Researcher: A helical phenylalanine, with leucines for company, marks this site on SinR, an HTH-type transcriptional regulator.

The target sequence is: MNLGRAITLCRKQRGWNQAQLAEKAEISVSYLSLLEQNKRKDPTLSVIQKIAEALAVPSGILFFLAADQTELAGLPLDLQEKLSFTALQLLNEEPSEQALL

The starting 93-residue minibinder is: SEEVDKELARLIGEVKKLIEEVERLGLGILTDEERDKYYYPAMLLVAYSDVIAETKDKKAKEKLKKQLIESLKESKKVLKDLIEIAKEKKAAQ

A model of the two together, with the target as the first chain:
Amino acid sequence: MNLGRAITLCRKQRGWNQAQLAEKAEISVSYLSLLEQNKRKDPTLSVIQKIAEALAVPSGILFFLAADQTELAGLPLDLQEKLSFTALQLLNEEPSEQALL
Amino acid sequence: SEEVDKELARLIGEVKKLIEEVERLGLGILTDEERDKYYYPAMLLVAYSDVIAETKDKKAKEKLKKQLIESLKESKKVLKDLIEIAKEKKAAQ
């Protein structure tokens, strides 16, 4: 799992710096920085869901972007394809006006 | 269908509780392989339910719900095994 890269990707797609995301996610900037550097290995489901909500992306997309081959292996291919398609749609939308409808 | 929705909600709730139990026992007691094979895929399945909820095509949505139900049933089984592994490791400390 590379959660830090997934968070950085989504944050930069939104055009935000770390302070902006940290404020919206209600976590410290220093904690977010450690997460993005992969220096915090064990964020809980709750923490990841807060970050996804702040980014206004479904948490499933954030997890999908973070996943490696081992972590995806348990999903049916149809589910993997839907996650891939949804991720591409969300990452190609305008950051400020997405609404994520 | 109403029956599919009730089954999905029940399984998501059950898998969430099992995830929380693994977290309570301590993610650090698990190996990287145990987290990657059992813990993270379960979190992905729970989080995937949010993607299904946003799907507007009713036929596609129903198909995805049924696929997720089957995956959650399997995830529930493997998380129970993971919890026993974590309990055994903790007791050995």

How do they meet?

Modeller: Every structure and binding outcome here is a computed prediction rather than a measurement. That phenylalanine, target Phe63, meets Met43, Leu44 and Ala47 of the binder's second helix. The first helix reaches target Thr44 and Leu45, and the third reaches target Asp78, Leu79 and Lys82.

Researcher: Take that binder as the current lead. Rate glutamate 23 to asparagine with methionine 43 to phenylalanine as positive, negative or null for affinity.

Modeller: Strongly negative, the prediction says. In the current lead, Glu23 rests against target Thr44 and hydrogen-bonds to the Leu45 backbone, while binder Met43 touches target Leu45 and Phe63. The variant cannot be placed reliably, and neither substitution can be blamed alone.

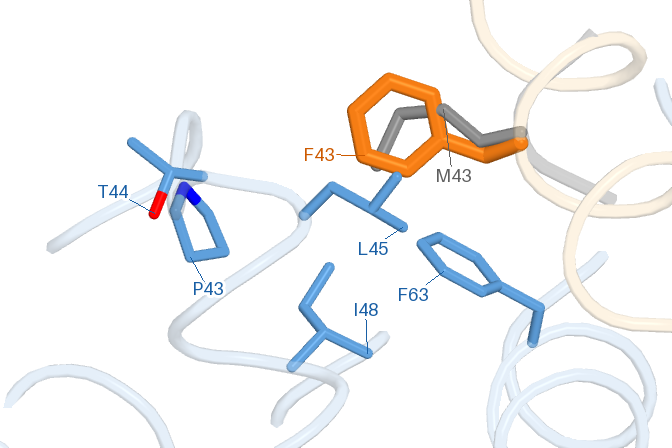
Methionine 43 to phenylalanine, with the old side chain gray, the new one orange, and target residues including Leu45 and Phe63 blue. Dashes in these pictures mark polar contacts in a single prediction; the text goes by what most predictions agree on, which may be fewer bonds.

Researcher: Does binding survive glutamate 23 to methionine with leucine 27 to isoleucine intact?

Modeller: No, predicted binding weakens sharply. Methionine cannot replicate glutamate's hydrogen bond, and isoleucine reshapes a binder loop residue lying against target Asp42. Either could matter, but no dependable complex emerges.

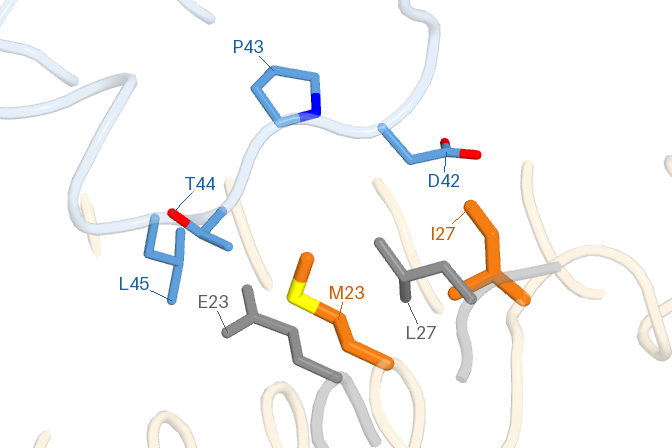
Glutamate 23 to methionine and leucine 27 to isoleucine, beside target Asp42, Thr44 and Leu45.

Researcher: Where does glutamate 23 to leucine with tyrosine 40 to phenylalanine land relative to the current lead?

Modeller: Far below it, as modelled. The binder again loses its carboxylate, and its Tyr40, which contacts target Met1 and Glu71, loses a hydroxyl. The new contacts are too uncertain to read.

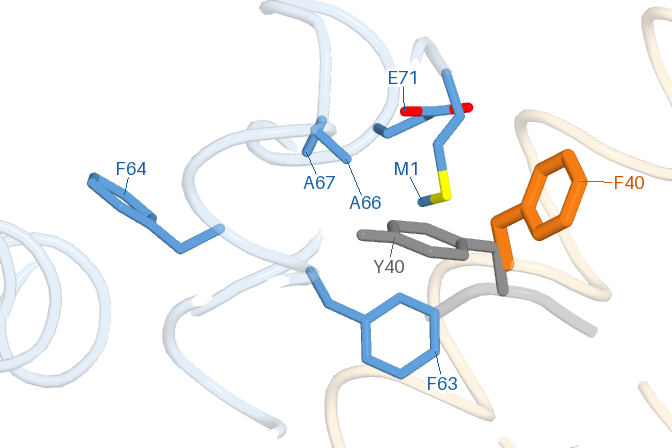
Tyrosine 40 to phenylalanine, with target Met1, Phe63 and Glu71.

Researcher: Is the binder improved by aspartate 36 to isoleucine with methionine 43 to arginine?

Modeller: It appears not; computed binding is much worse, with no trustworthy arrangement. Replacing binder Asp36 removes a negative charge near target Glu71, but arginine brings a charge toward the target's nonpolar Leu45 and Phe63, plausibly at greater cost.

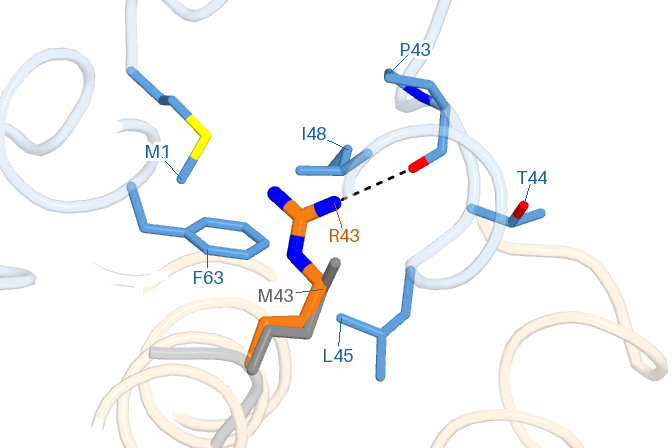
Methionine 43 to arginine, with target Leu45, Ile48 and Phe63.

Researcher: Would leucine 64 to methionine make it bind any differently?

Modeller: No, essentially no differently in the prediction. Both side chains reach from the third helix to target Leu79 and Lys82, so one flexible nonpolar residue seems to stand in for the other. The starting design remains the current lead.

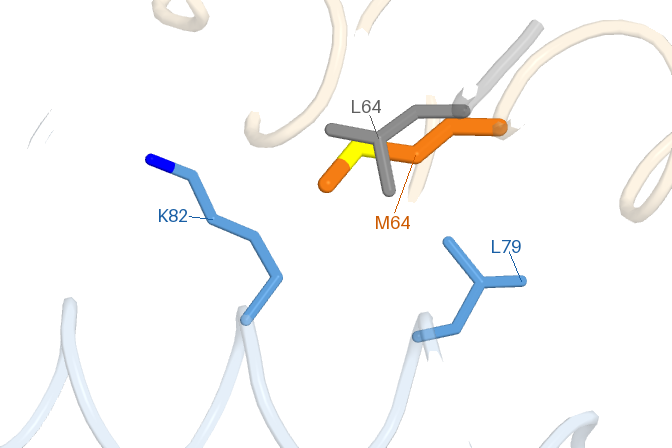
Leucine 64 to methionine, with target Leu79 and Lys82.

Researcher: How do you rate glutamate 23 to arginine with aspartate 50 to glutamate?

Modeller: Heavily negative for predicted affinity. Binder position 23 reverses its charge, while binder Asp50, which touches target Pro58 and hydrogen-bonds to Ser59, grows by a carbon. Both hydrogen bonds may suffer, though the variant's placement is unresolved.

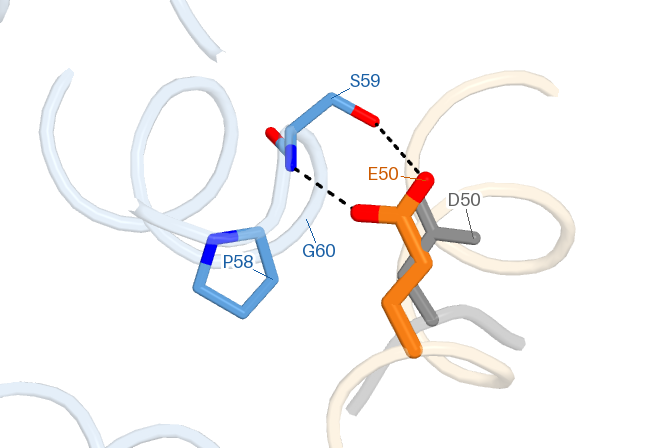
Aspartate 50 to glutamate, with target Pro58, Ser59 and Gly60.

Researcher: Does binding come through valine 46 to phenylalanine intact?

Modeller: Yes, and it is predicted to improve greatly. Val46, in the binder's second helix, has no consistent contact, whereas the ring reaches target Leu45, Gln49, Ser59 and Phe63, probably filling space that valine leaves empty.

The binder also shifts. Its Asp32 forms a salt bridge with target Lys41, and its Arg35 hydrogen-bonds to that lysine's backbone, while its Met43 leaves target Leu45. This variant becomes the current lead.

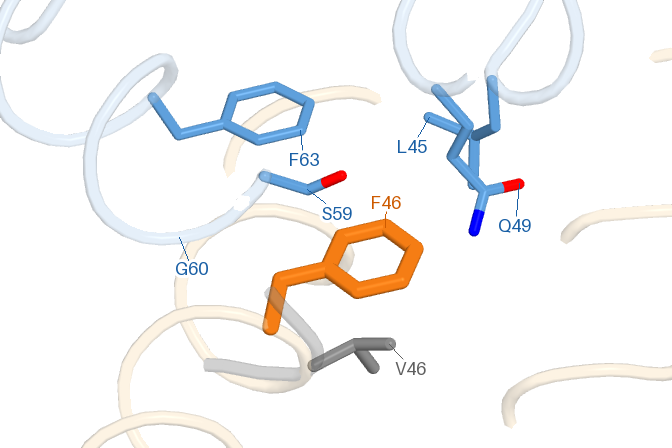
Valine 46 to phenylalanine, with target Leu45, Gln49, Ser59 and Phe63.

Researcher: Where does the methionine 43 to leucine variant land?

Modeller: Far below the current lead, by prediction. Methionine spans target Met1, Phe63 and Leu75, whereas the shorter, branched leucine meets target Leu45 and Phe63. Binder Tyr38 also loses its hydrogen bond to the target's Leu45 backbone. Being nonpolar is apparently not enough here; reach and shape seem to count.

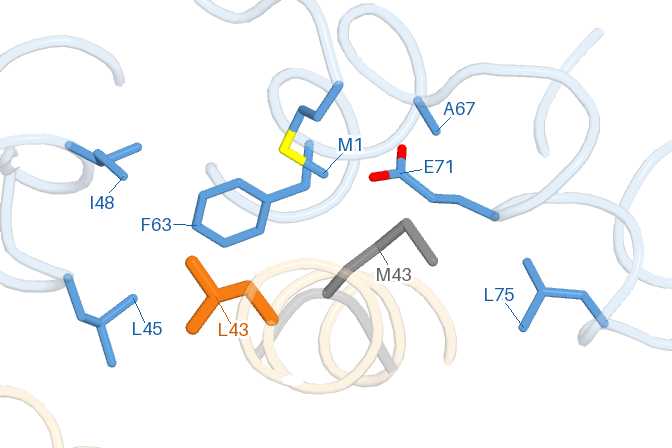
Methionine 43 to leucine, with target Met1, Leu45, Phe63 and Leu75.

Researcher: Does valine 51 to isoleucine improve the binder?

Modeller: It appears not; modelled binding hardly changes. Either second-helix residue sits against target Leu79, Lys82 and Leu83. A new hydrogen bond from binder Glu54 to target Thr86 brings no evident benefit, and valine stays.

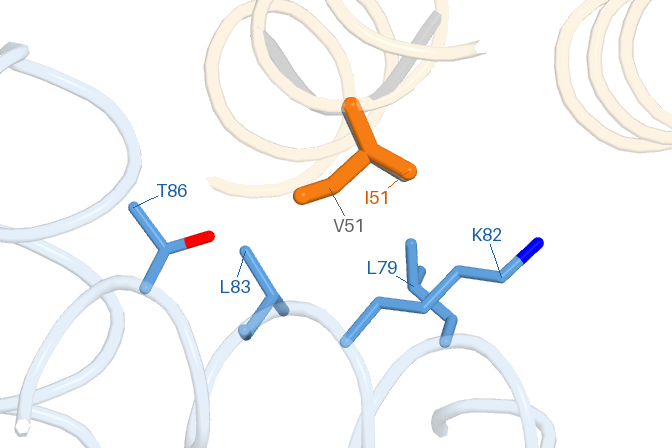
Valine 51 to isoleucine, with target Leu79, Lys82, Leu83 and Thr86.

Researcher: Would tyrosine 48 to alanine change how it binds?

Modeller: Yes, it is expected to bind far more weakly. The binder's ring covers target Pro76 and Leu79. Alanine touches target Leu79 and Leu83 but presumably buries much less surface, and binder Asp50 loses its hydrogen bond to the target's Gly60 backbone.

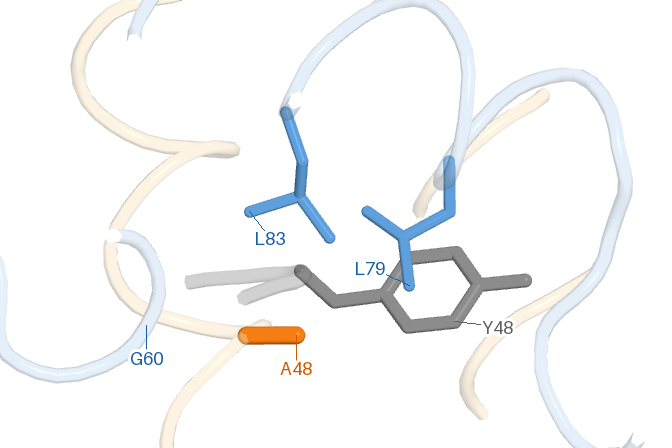
Tyrosine 48 to alanine, with the old binder overlaid on the new pose beside target Gly60, Leu79 and Leu83.

Researcher: Rate methionine 43 to leucine with alanine 47 to glycine for affinity.

Modeller: Very negative, as computed. Leucine again settles on target Leu45 and Phe63, and glycine gives up alanine's contact with target Leu83. The binder moves, losing its salt bridge to target Lys41. The leucine substitution does great harm alone, so glycine need not be responsible.

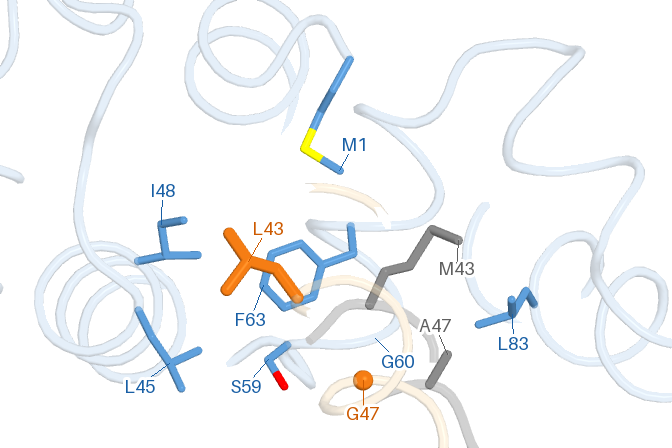
Methionine 43 to leucine and alanine 47 to glycine, with target Leu45, Phe63 and Leu83.

Researcher: Does binding stay intact with methionine 43 to isoleucine and aspartate 50 to isoleucine?

Modeller: No, it falls steeply in the prediction, leaving no credible complex to inspect. Isoleucine lacks methionine's reach and cannot make aspartate's side-chain hydrogen bond to target Gly60, so both substitutions are suspect.

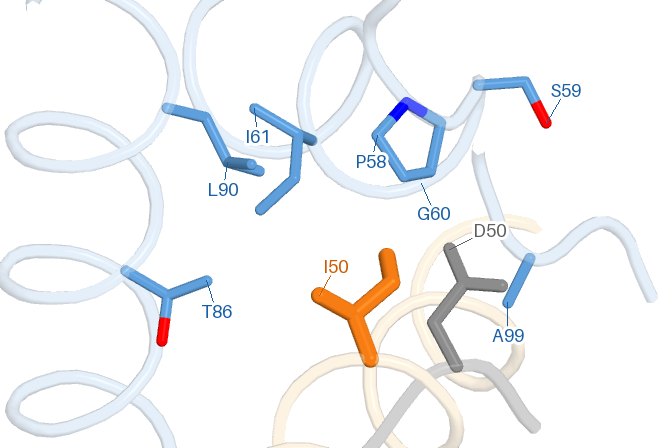
Aspartate 50 to isoleucine, with target Ser59, Gly60 and Ile61.

Researcher: Where does glutamate 23 to methionine land by itself?

Modeller: Far below the current lead in predicted binding. Methionine still touches target Thr44, but the hydrogen bond to the target's Leu45 backbone disappears, as does the one from binder Tyr38. A carboxylate suits an exposed backbone amide at the start of a helix. Its loss could also explain the earlier variants carrying asparagine, methionine, leucine or arginine here.

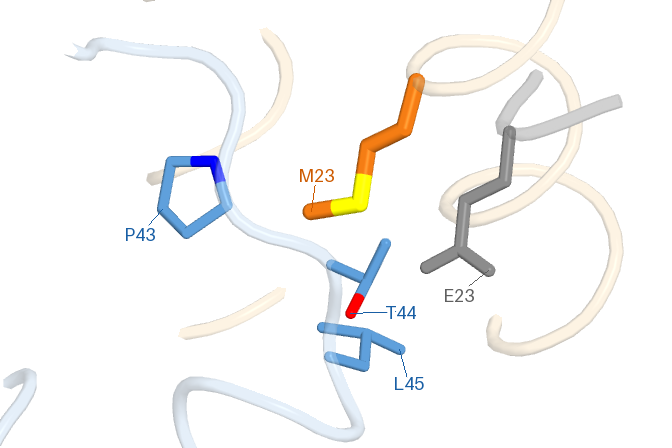
Glutamate 23 to methionine, with target Pro43, Thr44 and Leu45.

Researcher: Is the binder improved by phenylalanine 46 to valine with glutamine 67 to glutamate?

Modeller: It appears not; expected binding worsens greatly. Valine only grazes target Leu45, and the binder shifts, losing its links from Asp32 and Arg35 to target Lys41. In the third helix, glutamine's contact with target Pro76 gives way to a glutamate beside target Asp78. Repulsion may therefore compound the loss of the ring.

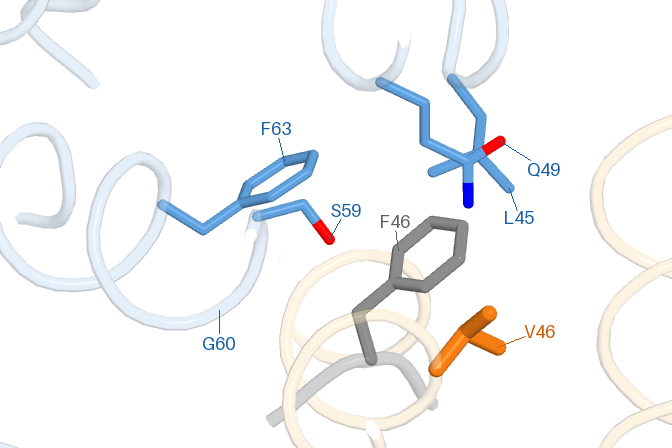
Phenylalanine 46 to valine, with target Leu45, Gln49, Ser59 and Phe63.

Researcher: Would aspartate 36 to asparagine leave it binding any differently?

Modeller: No, the prediction is about the same. The neutral amide removes a like-charge pairing with target Glu71 and just brushes that residue and target Met1. That repulsion seems to cost little, and aspartate stays.

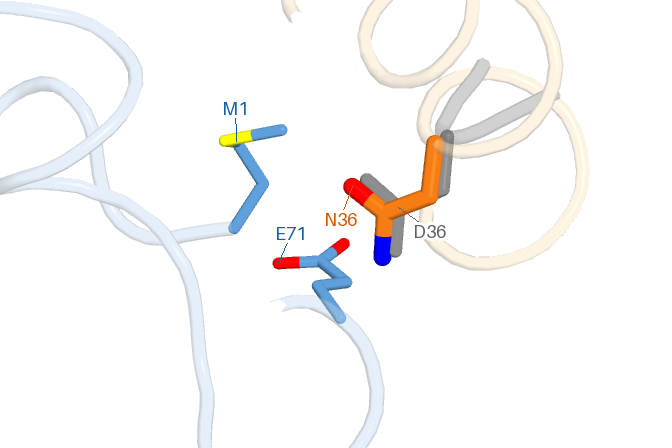
Aspartate 36 to asparagine, with target Met1 and Glu71.

Researcher: Is alanine 42 to leucine with tyrosine 48 to phenylalanine positive, negative or null?

Modeller: Positive for predicted affinity. In the second helix, alanine touches only target Leu45, while leucine also reaches target Phe63. Phenylalanine keeps tyrosine's contacts with target Pro76 and Leu79, suggesting the hydroxyl is dispensable. Some contacts go, including binder Ile19 with target Leu45. The leucine's added packing may explain the gain, but neither substitution is isolated. Both enter the current lead.

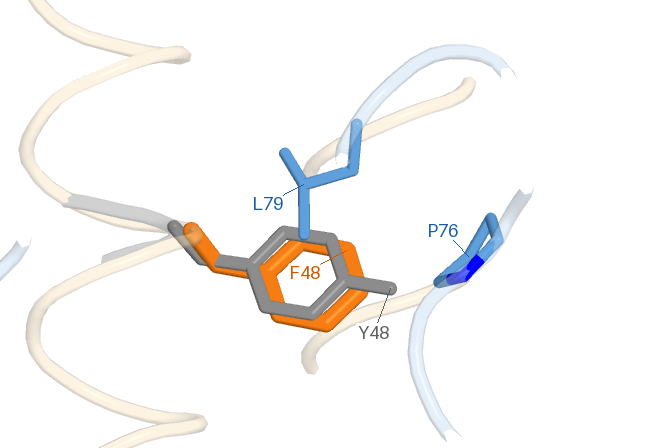
Tyrosine 48 to phenylalanine, with target Pro76 and Leu79.

Researcher: Does binding survive alanine 47 to glycine with leucine 68 to methionine?

Modeller: Yes, essentially intact as modelled. Glycine only skims target Leu83, where alanine rests, and neither residue at binder position 68 holds a target contact. A new salt bridge from binder Lys63 to target Asp78 may offset lost packing. Neither substitution is kept.

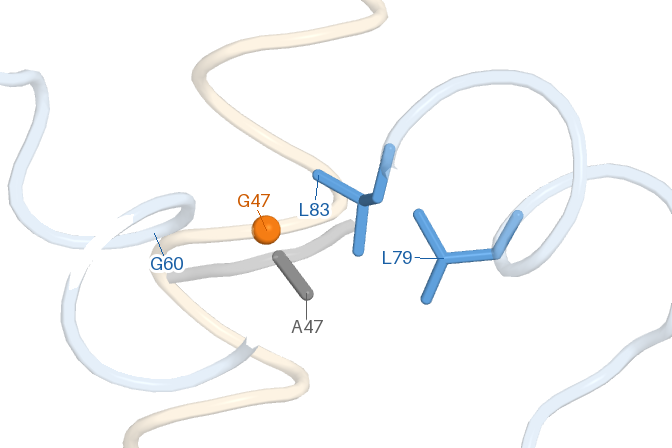
Alanine 47 to glycine, with target Gly60, Leu79 and Leu83.

Researcher: Which design is best overall?

Modeller: The one carrying valine 46 to phenylalanine, alanine 42 to leucine and tyrosine 48 to phenylalanine. It is predicted to bind far better than the start, with a confidently modelled interface.

Its sequence is: SEEVDKELARLIGEVKKLIEEVERLGLGILTDEERDKYYYPLMLLFAFSDVIAETKDKKAKEKLKKQLIESLKESKKVLKDLIEIAKEKKAAQ

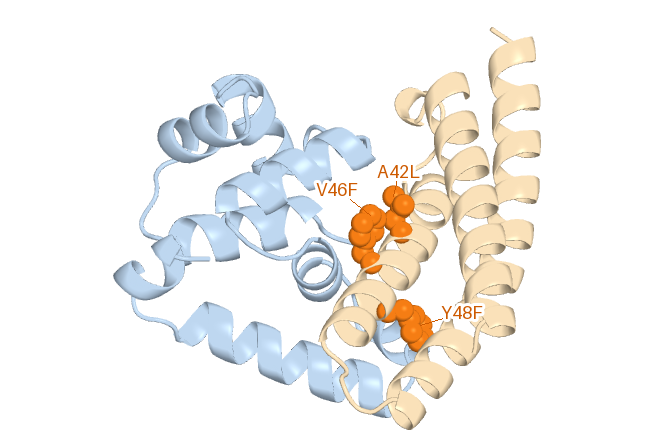
The final complex, with the target pale blue, the binder pale orange and side chains that differ from the start as orange spheres.

Researcher: What does this target want from a binder?

Modeller: The predictions favor a nonpolar helix face over target Leu45 and Phe63, with an aromatic ring at binder position 46, a long, unbranched methionine at 43 and possibly leucine at 42. They favor another ring at binder position 48, against target Pro76 and Leu79.

Around that core, they favor hydrogen bonds to the target's backbone, most clearly from binder Glu23 to target Leu45. Binder Asp50 may do similar work at target Gly60, though it is never changed alone. The binder's Asp32, Arg35 and Tyr39 hold the target's Lys41 loop, but their individual worth is untested.

Binder positions 36, 51 and 64 accept conservative substitutions without predicted gain. Avoid removing the carboxylate at binder position 23, putting branched, aromatic or charged residues at 43, or trading the rings at 46 and 48 for small side chains.